The target is bacterial GTP cyclohydrolase 1.

Target sequence: MNSETKKFNHLSKIFKNFISEFEDSNREGLINTPERVSKMYIELLSGYKLDIEKLLNNAIFNSDNEDMIVVKDIEFFSLCEHHIIPFFGSAHVAYIPKGKIIGLSKIPKLVQALSKKLQVQENLTSEISKTLNDILLPQGVGVVLKGTHLCTMMRGVKSLKSSLITSSMLGSFRKNMNTRQEFLNLIEK

Starting minibinder sequence: GESYLGNFLIERFDNGDVDVTLVYDNDDDDLSMIIEIPDAASSTDEELVDFILEDFLPDYEKYQ

Backbone model:
């Protein structure tokens, strides 16, 4: 039995026992729920197994382009490490190249891969920016996430609708106000 | 208008929305956080900060 099958079987037992604390886990509607939930969490937490650098390196190209590249409105879904409750929203990612560019489809894949872990939104934001900075060695990177956190909507006695905006600005995006403002203007559209 | 409670900047808008800003102070990172809270005109600064500390920043006291 391989390690993936062992993990699936162990998780299925955990979720069957979890359900049994509340009601009959053998009733028709729940009999297959432990296996479905186990498959779901293996998928939603698949970012722990990925080699992010290997994912990105085969799409890096030499380029003389020094203008800002922006990929905006990237959907992300993640699990807050505090309670394992979803948070989700939009990510906006930009960089100014310094000799290297990356295939545009890889930026959403990076965001989605890093989101498939137990996360805190501010850490997810900085992981995206630092990973791009380390791989591309650009003049700078800017990342903005806007997230809705289901824990603030589901668990509080006083429920406020809110969103969390986190940003990480590296290199020229940190040091040059005109560069930062250009990025922020572009993602507002 | 603007007001401060500790390290939180509270900005209240005419439509009743409130932004609460905390800048993480890390020399290597320029990370900032803004919590946008719609329809929060009736909430006090203390209530808004308590909400944020309980739900968004449970580890905040490490930055005091």

All structures and binding effects described here are computed predictions, not measurements.

## Candidate 1: S32E

Problem: What does S32E do by placing a longer, acidic side chain on the binder's fourth strand?

Solution: Affinity is expected to stay about the same. Ser32 hydrogen-bonds to target Ser167 through both backbone and side chain. Glutamate keeps only the backbone bond, suggesting that the hydroxyl adds little. The parent sequence, meaning the best design so far, remains the starting one.

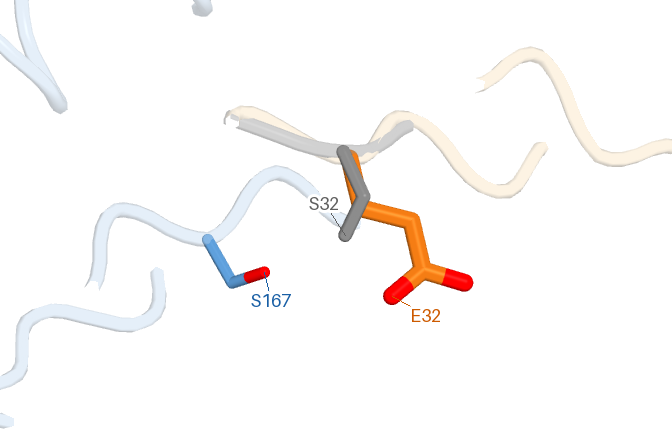
S32E beside target Ser167, with the old side chain in gray, the new one in orange and the target in blue. Dashes in these pictures mark polar contacts in a single prediction; only those that persist from model to model count as bonds in the text.

## Candidate 2: D30N

Problem: D30N removes a negative charge from the same strand while preserving shape. Does the charge matter?

Solution: No real change in affinity is predicted. Asparagine gives up the salt bridge to target Arg180 but keeps the backbone bond to Met169 and the contact with Arg174. Elsewhere, binder Pro38 and Phe51 pick up contacts with target Ser162 and Val157, respectively. The substitution is not kept.

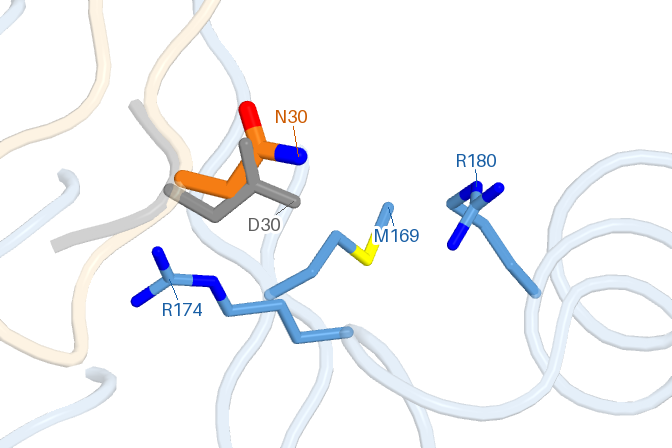
D30N with target Met169, Arg174 and Arg180.

## Candidate 3: E36D

Problem: What happens when E36D shortens an acidic side chain farther along the strand?

Solution: This substitution is expected to reduce affinity and is dropped. Glu36 forms a salt bridge with target Lys146, rests against Ile165 and bonds to Ser163 through backbone and side chain. Aspartate may be too short to do the same, although the candidate cannot be placed reliably enough to confirm this.

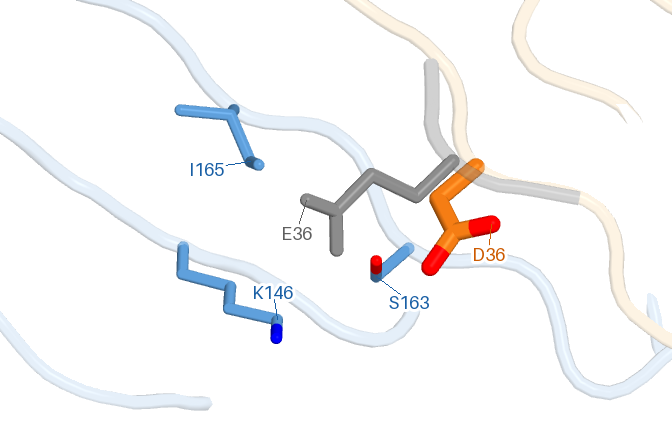
E36D with target Lys146, Ser163 and Ile165.

## Candidate 4: M33F

Problem: How does the middle of the strand respond to an aromatic ring, introduced by M33F?

Solution: Predicted affinity holds steady. Phenylalanine lies against target Glu122, Leu164 and Thr166, just as the flexible methionine does. This surface seems to accept either hydrophobic shape, and the parent sequence retains Met33.

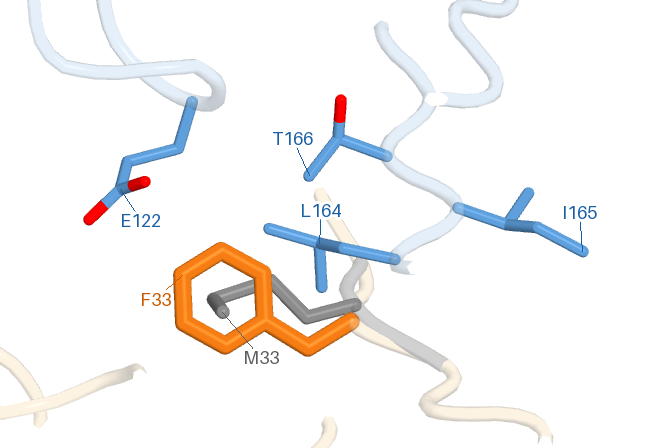
M33F with target Glu122, Leu164, Ile165 and Thr166.

## Candidate 5: I35S

Problem: I35S trades a branched hydrocarbon on the strand for a small polar group. What follows?

Solution: A reduction in affinity is expected, so the substitution is set aside. Ile35 sits against target Leu164, and serine would probably leave that hydrophobic side chain poorly covered. This is an inference, since the candidate has no dependable modelled arrangement on the target.

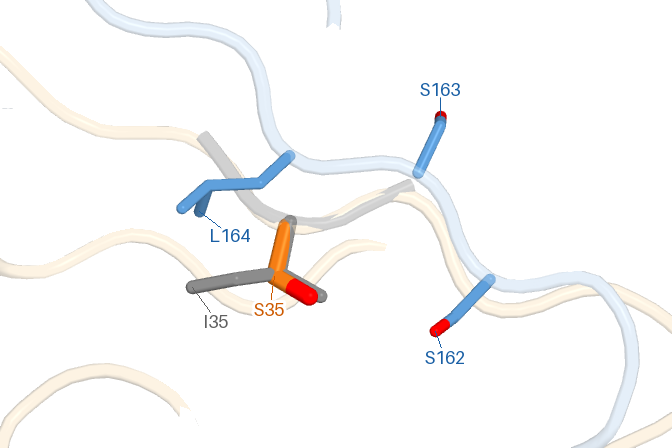
I35S with target Ser162, Ser163 and Leu164.

## Candidate 6: N26D

Problem: What is the effect of N26D, which adds a negative charge to the loop before the fourth strand?

Solution: It is expected to leave affinity much as it is. Asn26 only grazes target Arg174, and aspartate finds no lasting partner. Binder Asp30 loses its salt bridge to target Arg180, and binder Ser32 its side-chain bond to target Ser167, again suggesting that these links are dispensable. The parent sequence stands.

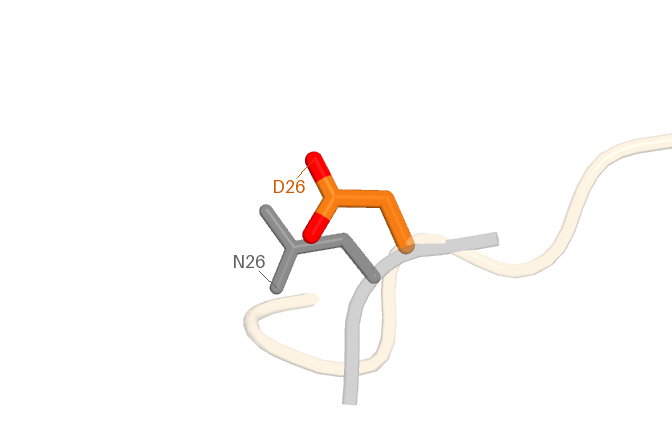
N26D, with no target residue near enough to draw.

## Candidate 7: E36P

Problem: How does the binder fare when E36P puts proline into its fourth strand?

Solution: Proline is expected to reduce affinity, and Glu36 stays. Proline has neither the carboxylate that pairs with target Lys146 nor a backbone amide hydrogen for strand pairing at Ser163, and its ring can distort a strand. Any of these could contribute, but the modelled complex is too uncertain to separate them.

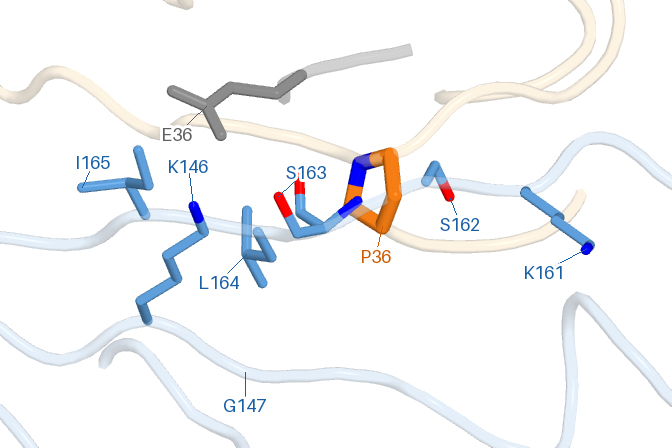
E36P laid onto the parent sequence's pose, with target residues including Lys146, Ser163 and Ile165.

## Candidate 8: S32Y

Problem: Does it matter if S32Y replaces a small strand residue with a bulky aromatic one?

Solution: Little difference in affinity is expected. Tyrosine keeps the backbone bond to target Ser167 and leans on that residue in place of serine's side-chain hydrogen bond. The backbone of binder Asp28 also gains a bond to target Arg174. As with S32E, the backbone seems to do the work here, and serine is retained.

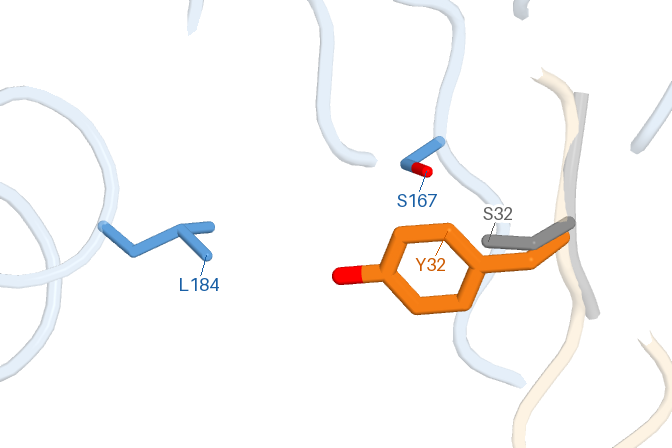
S32Y with target Ser167 and Leu184.

## Candidate 9: D30Y

Problem: What comes of D30Y, an acid-to-aromatic swap at the start of the strand?

Solution: The candidate is predicted to bind about as well as the parent sequence, which stays in place. Tyrosine preserves the backbone bond to target Met169 and the contact with Arg174. It adds packing against Met169 but loses the Arg180 salt bridge, changes that may be minor or may cancel.

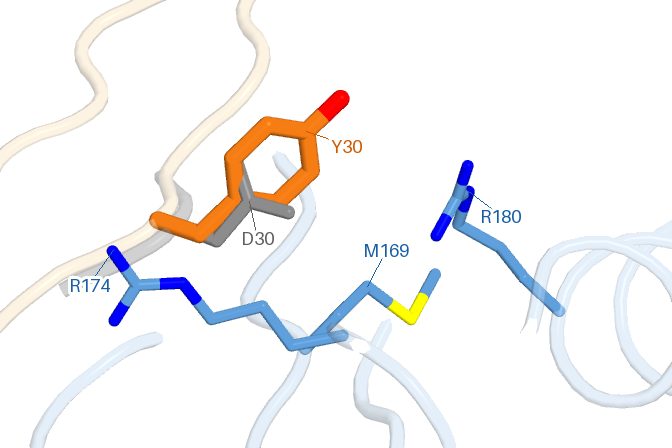
D30Y with target Met169, Arg174 and Arg180.

## Candidate 10: D55T

Problem: On the binder's helix, D55T replaces an acid with a neutral, branched residue. What changes?

Solution: Expected affinity hardly moves. Aspartate and threonine each rest against target Thr152, so this contact does not appear to need a charge. The substitution is not carried forward.

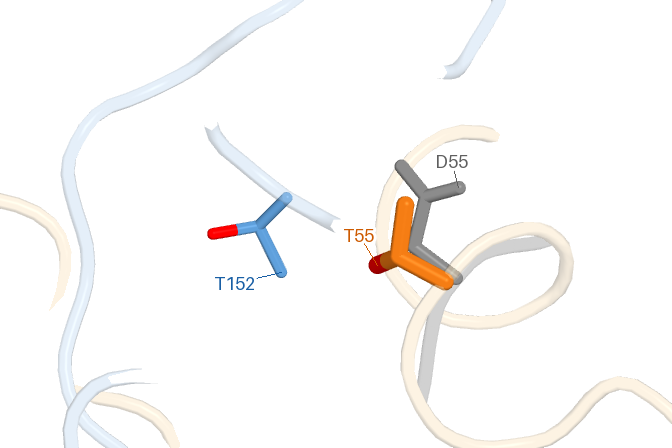
D55T beside target Thr152.

## Candidate 11: F56L

Problem: What if F56L exchanges a ring on the helix for a smaller aliphatic group?

Solution: The exchange is expected to preserve affinity. Leucine reaches the same target residues as phenylalanine, namely His149, Thr152 and Leu164, while binder Asp55 gains a salt bridge to target Arg155. The patch seems not to require aromaticity, but with no clear benefit from leucine, Phe56 remains.

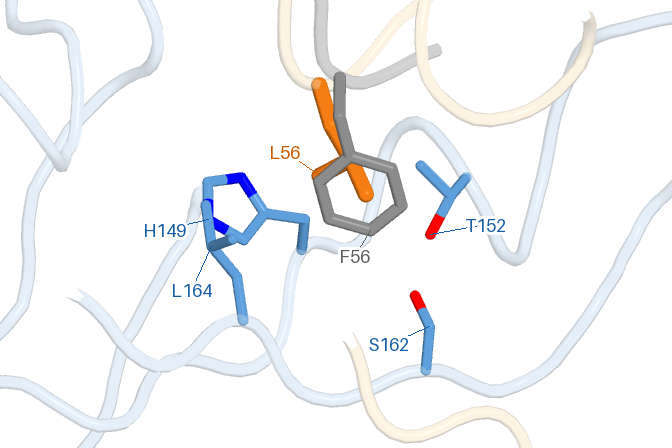
F56L with target His149, Thr152, Ser162 and Leu164.

## Candidate 12: D28I

Problem: D28I puts a hydrophobic residue in the binder's acidic loop. How is binding affected?

Solution: The predicted effect on affinity is negligible. Like aspartate, isoleucine merely brushes target Leu170 and Arg174, probably burying too little surface to matter. The parent sequence is unchanged.

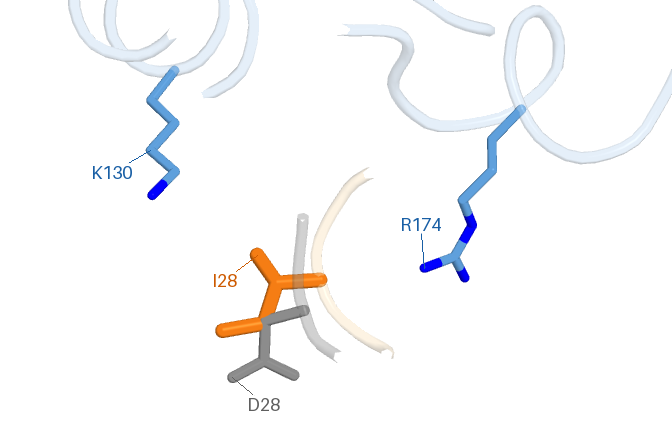
D28I with target Lys130 and Arg174.

## Candidate 13: F51Y

Problem: What does F51Y do by adding a hydroxyl to an aromatic ring on the helix?

Solution: Affinity is expected to be similar, though the candidate's placement on the target is uncertain. Phe51 nestles against target Thr152 and Leu160, and there is no telling whether tyrosine does too. The contacts therefore cannot explain this result, and phenylalanine stays.

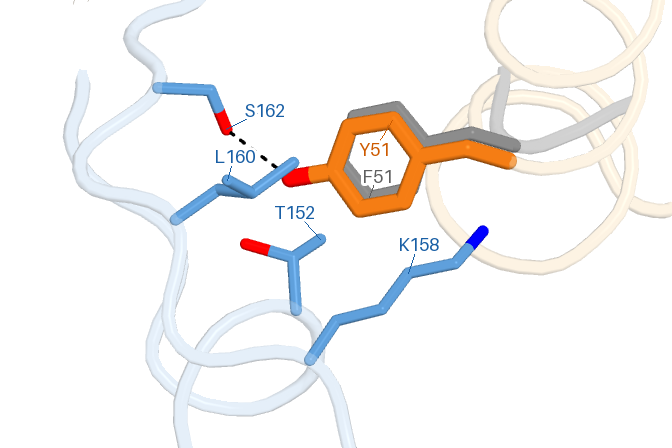
F51Y with target Thr152, Lys158, Leu160 and Ser162.

## Candidate 14: D29H

Problem: How does the loop take to D29H, which replaces a carboxylate with an imidazole ring?

Solution: No appreciable shift in affinity is predicted. Asp29 forms a salt bridge with target Lys130, whereas histidine only skims Arg174. That bridge may be worth little in this setting, as is common for charge pairs exposed to water. Histidine is not adopted.

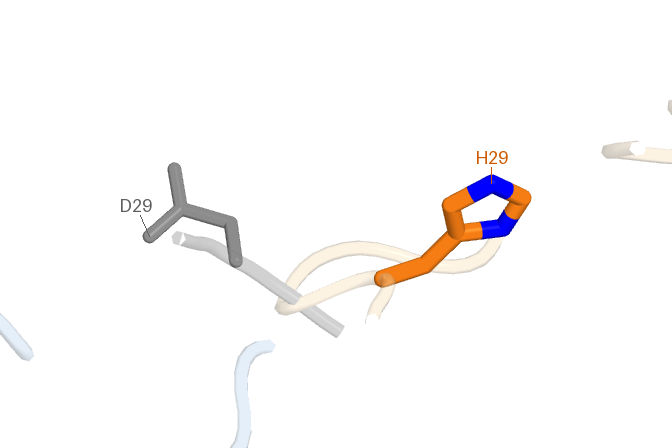
D29H, with the old binder laid onto the new pose and no target residue close enough to draw.

## Candidate 15: D30L

Problem: What happens when D30L opens the fourth strand with an aliphatic side chain?

Solution: This substitution is expected to enhance affinity greatly, and the candidate becomes the parent sequence. Leucine keeps the backbone bond to target Met169 and lies against both Arg174 and Arg180, replacing the salt bridge to the latter with packing.

The neighboring loop also engages more closely. Binder Asp27 gains a salt bridge to target Arg174, and binder Asp29 now touches target Ser168 and bonds to the backbone of Met169. Binder Met33, meanwhile, loses contact with target Leu164.

Arginine has a hydrocarbon stem beneath its charged tip, and leucine plausibly fits against these stems. Asparagine and tyrosine also remove the charge, but neither settles against target Arg180 or improves predicted affinity, so nonpolar shape seems to be what counts.

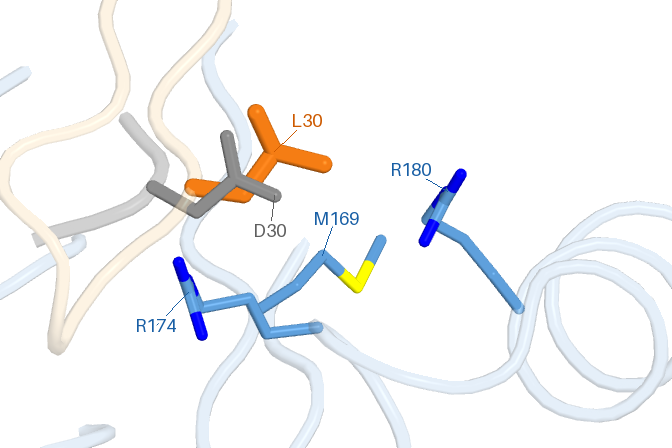
D30L with target Met169, Arg174 and Arg180.

## Candidate 16: I37F

Problem: At the strand's other end, I37F enlarges a hydrophobic side chain. What is the result?

Solution: A large reduction in affinity is expected, so Ile37 stays. Isoleucine contacts target Leu160, and a rigid ring may not fit in the same space. Crowding is only a possible explanation, because the candidate yields no trustworthy binding geometry.

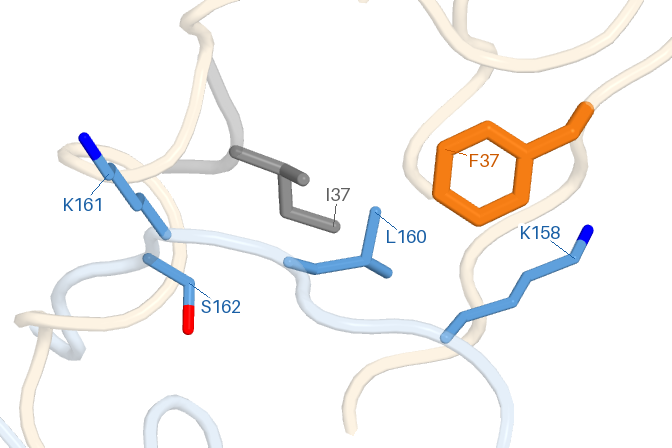
I37F laid onto the parent sequence's pose, with target Lys158, Leu160, Lys161 and Ser162.

## Candidate 17: I35F

Problem: What does the same exchange do two residues earlier on the strand, as I35F?

Solution: Here it is expected to enhance affinity, and it joins D30L in the parent sequence. Phenylalanine sits against target Leu164, as isoleucine does. Elsewhere, binder Asp29 gains a hydrogen bond to target Ser126, while binder Ser32 loses its side-chain bond to target Ser167. Taken with the predicted loss from I35S, this suggests that a broader nonpolar face covers Leu164 better, although the contacts alone do not establish that.

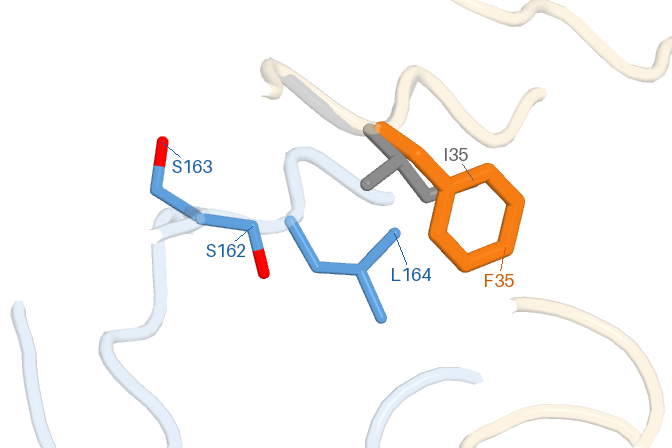
I35F with target Ser162, Ser163 and Leu164.

## Candidate 18: D29E

Problem: D29E lengthens an acidic loop residue by one methylene group. Does length matter here?

Solution: Enhanced affinity is expected, and the substitution is kept. In the parent sequence, Asp29 hydrogen-bonds to target Ser126, Ser168 and the Met169 backbone, and touches Leu170. Glutamate gives up the Met169 bond, retains the rest, and adds packing against Ser168 and a salt bridge to Lys130. Its reach probably lets it engage the lysine and the serines together. That combination may matter more than the bridge alone, which D29H removes from the starting design at no predicted cost.

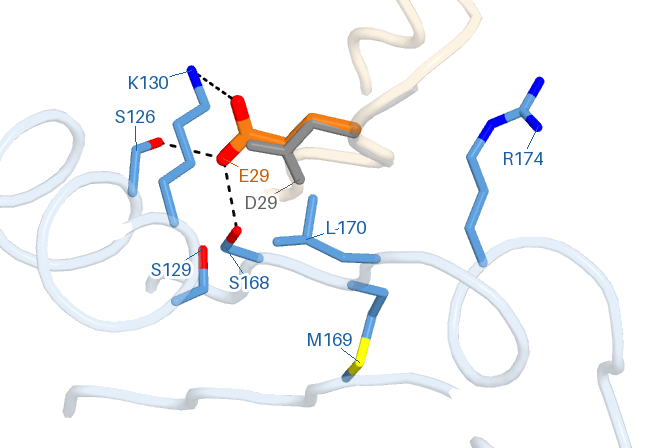
D29E with target residues including Ser126, Lys130, Ser168, Met169 and Leu170.

## What this target wants from a binder

The best design overall is D29E+D30L+I35F, which has a confidently modelled interface and is expected to bind far more strongly than the starting design.

Its sequence: GESYLGNFLIERFDNGDVDVTLVYDNDDELLSMIFEIPDAASSTDEELVDFILEDFLPDYEKYQ

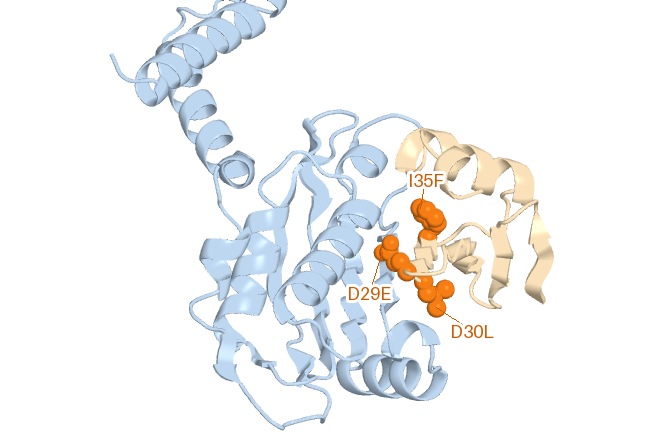
The whole final complex, with the target in pale blue, the binder in pale orange and side chains that differ from the start as orange spheres.

The predictions favor a binder strand that pairs with a target strand, with the backbones of binder positions 30, 32, 34 and 36 bonding to target Met169, Ser167, Ile165 and Ser163, respectively. Along it, they favor leucine at 30 against target Arg174 and Arg180, phenylalanine at 35 over target Leu164, and glutamate at 36 reaching target Lys146.

Ahead of the strand, acidic residues meet the target's positive charges. Glutamate is preferred at 29, where it links target Ser126, Lys130 and Ser168, while binder Asp25 and Asp27 pair with target Arg174. On the helix, binder Phe51, Asp55 and Phe56 cover the area around target Thr152. The substitutions tried at binder positions 26, 28, 32, 33, 55 and 56 make little predicted difference.

The predictions argue against aspartate or proline at 36, a small polar residue such as serine at 35, and phenylalanine in place of isoleucine at 37. Hydrophobic bulk has to suit its site, since the same ring that is expected to enhance affinity at 35 is expected to reduce it sharply at 37.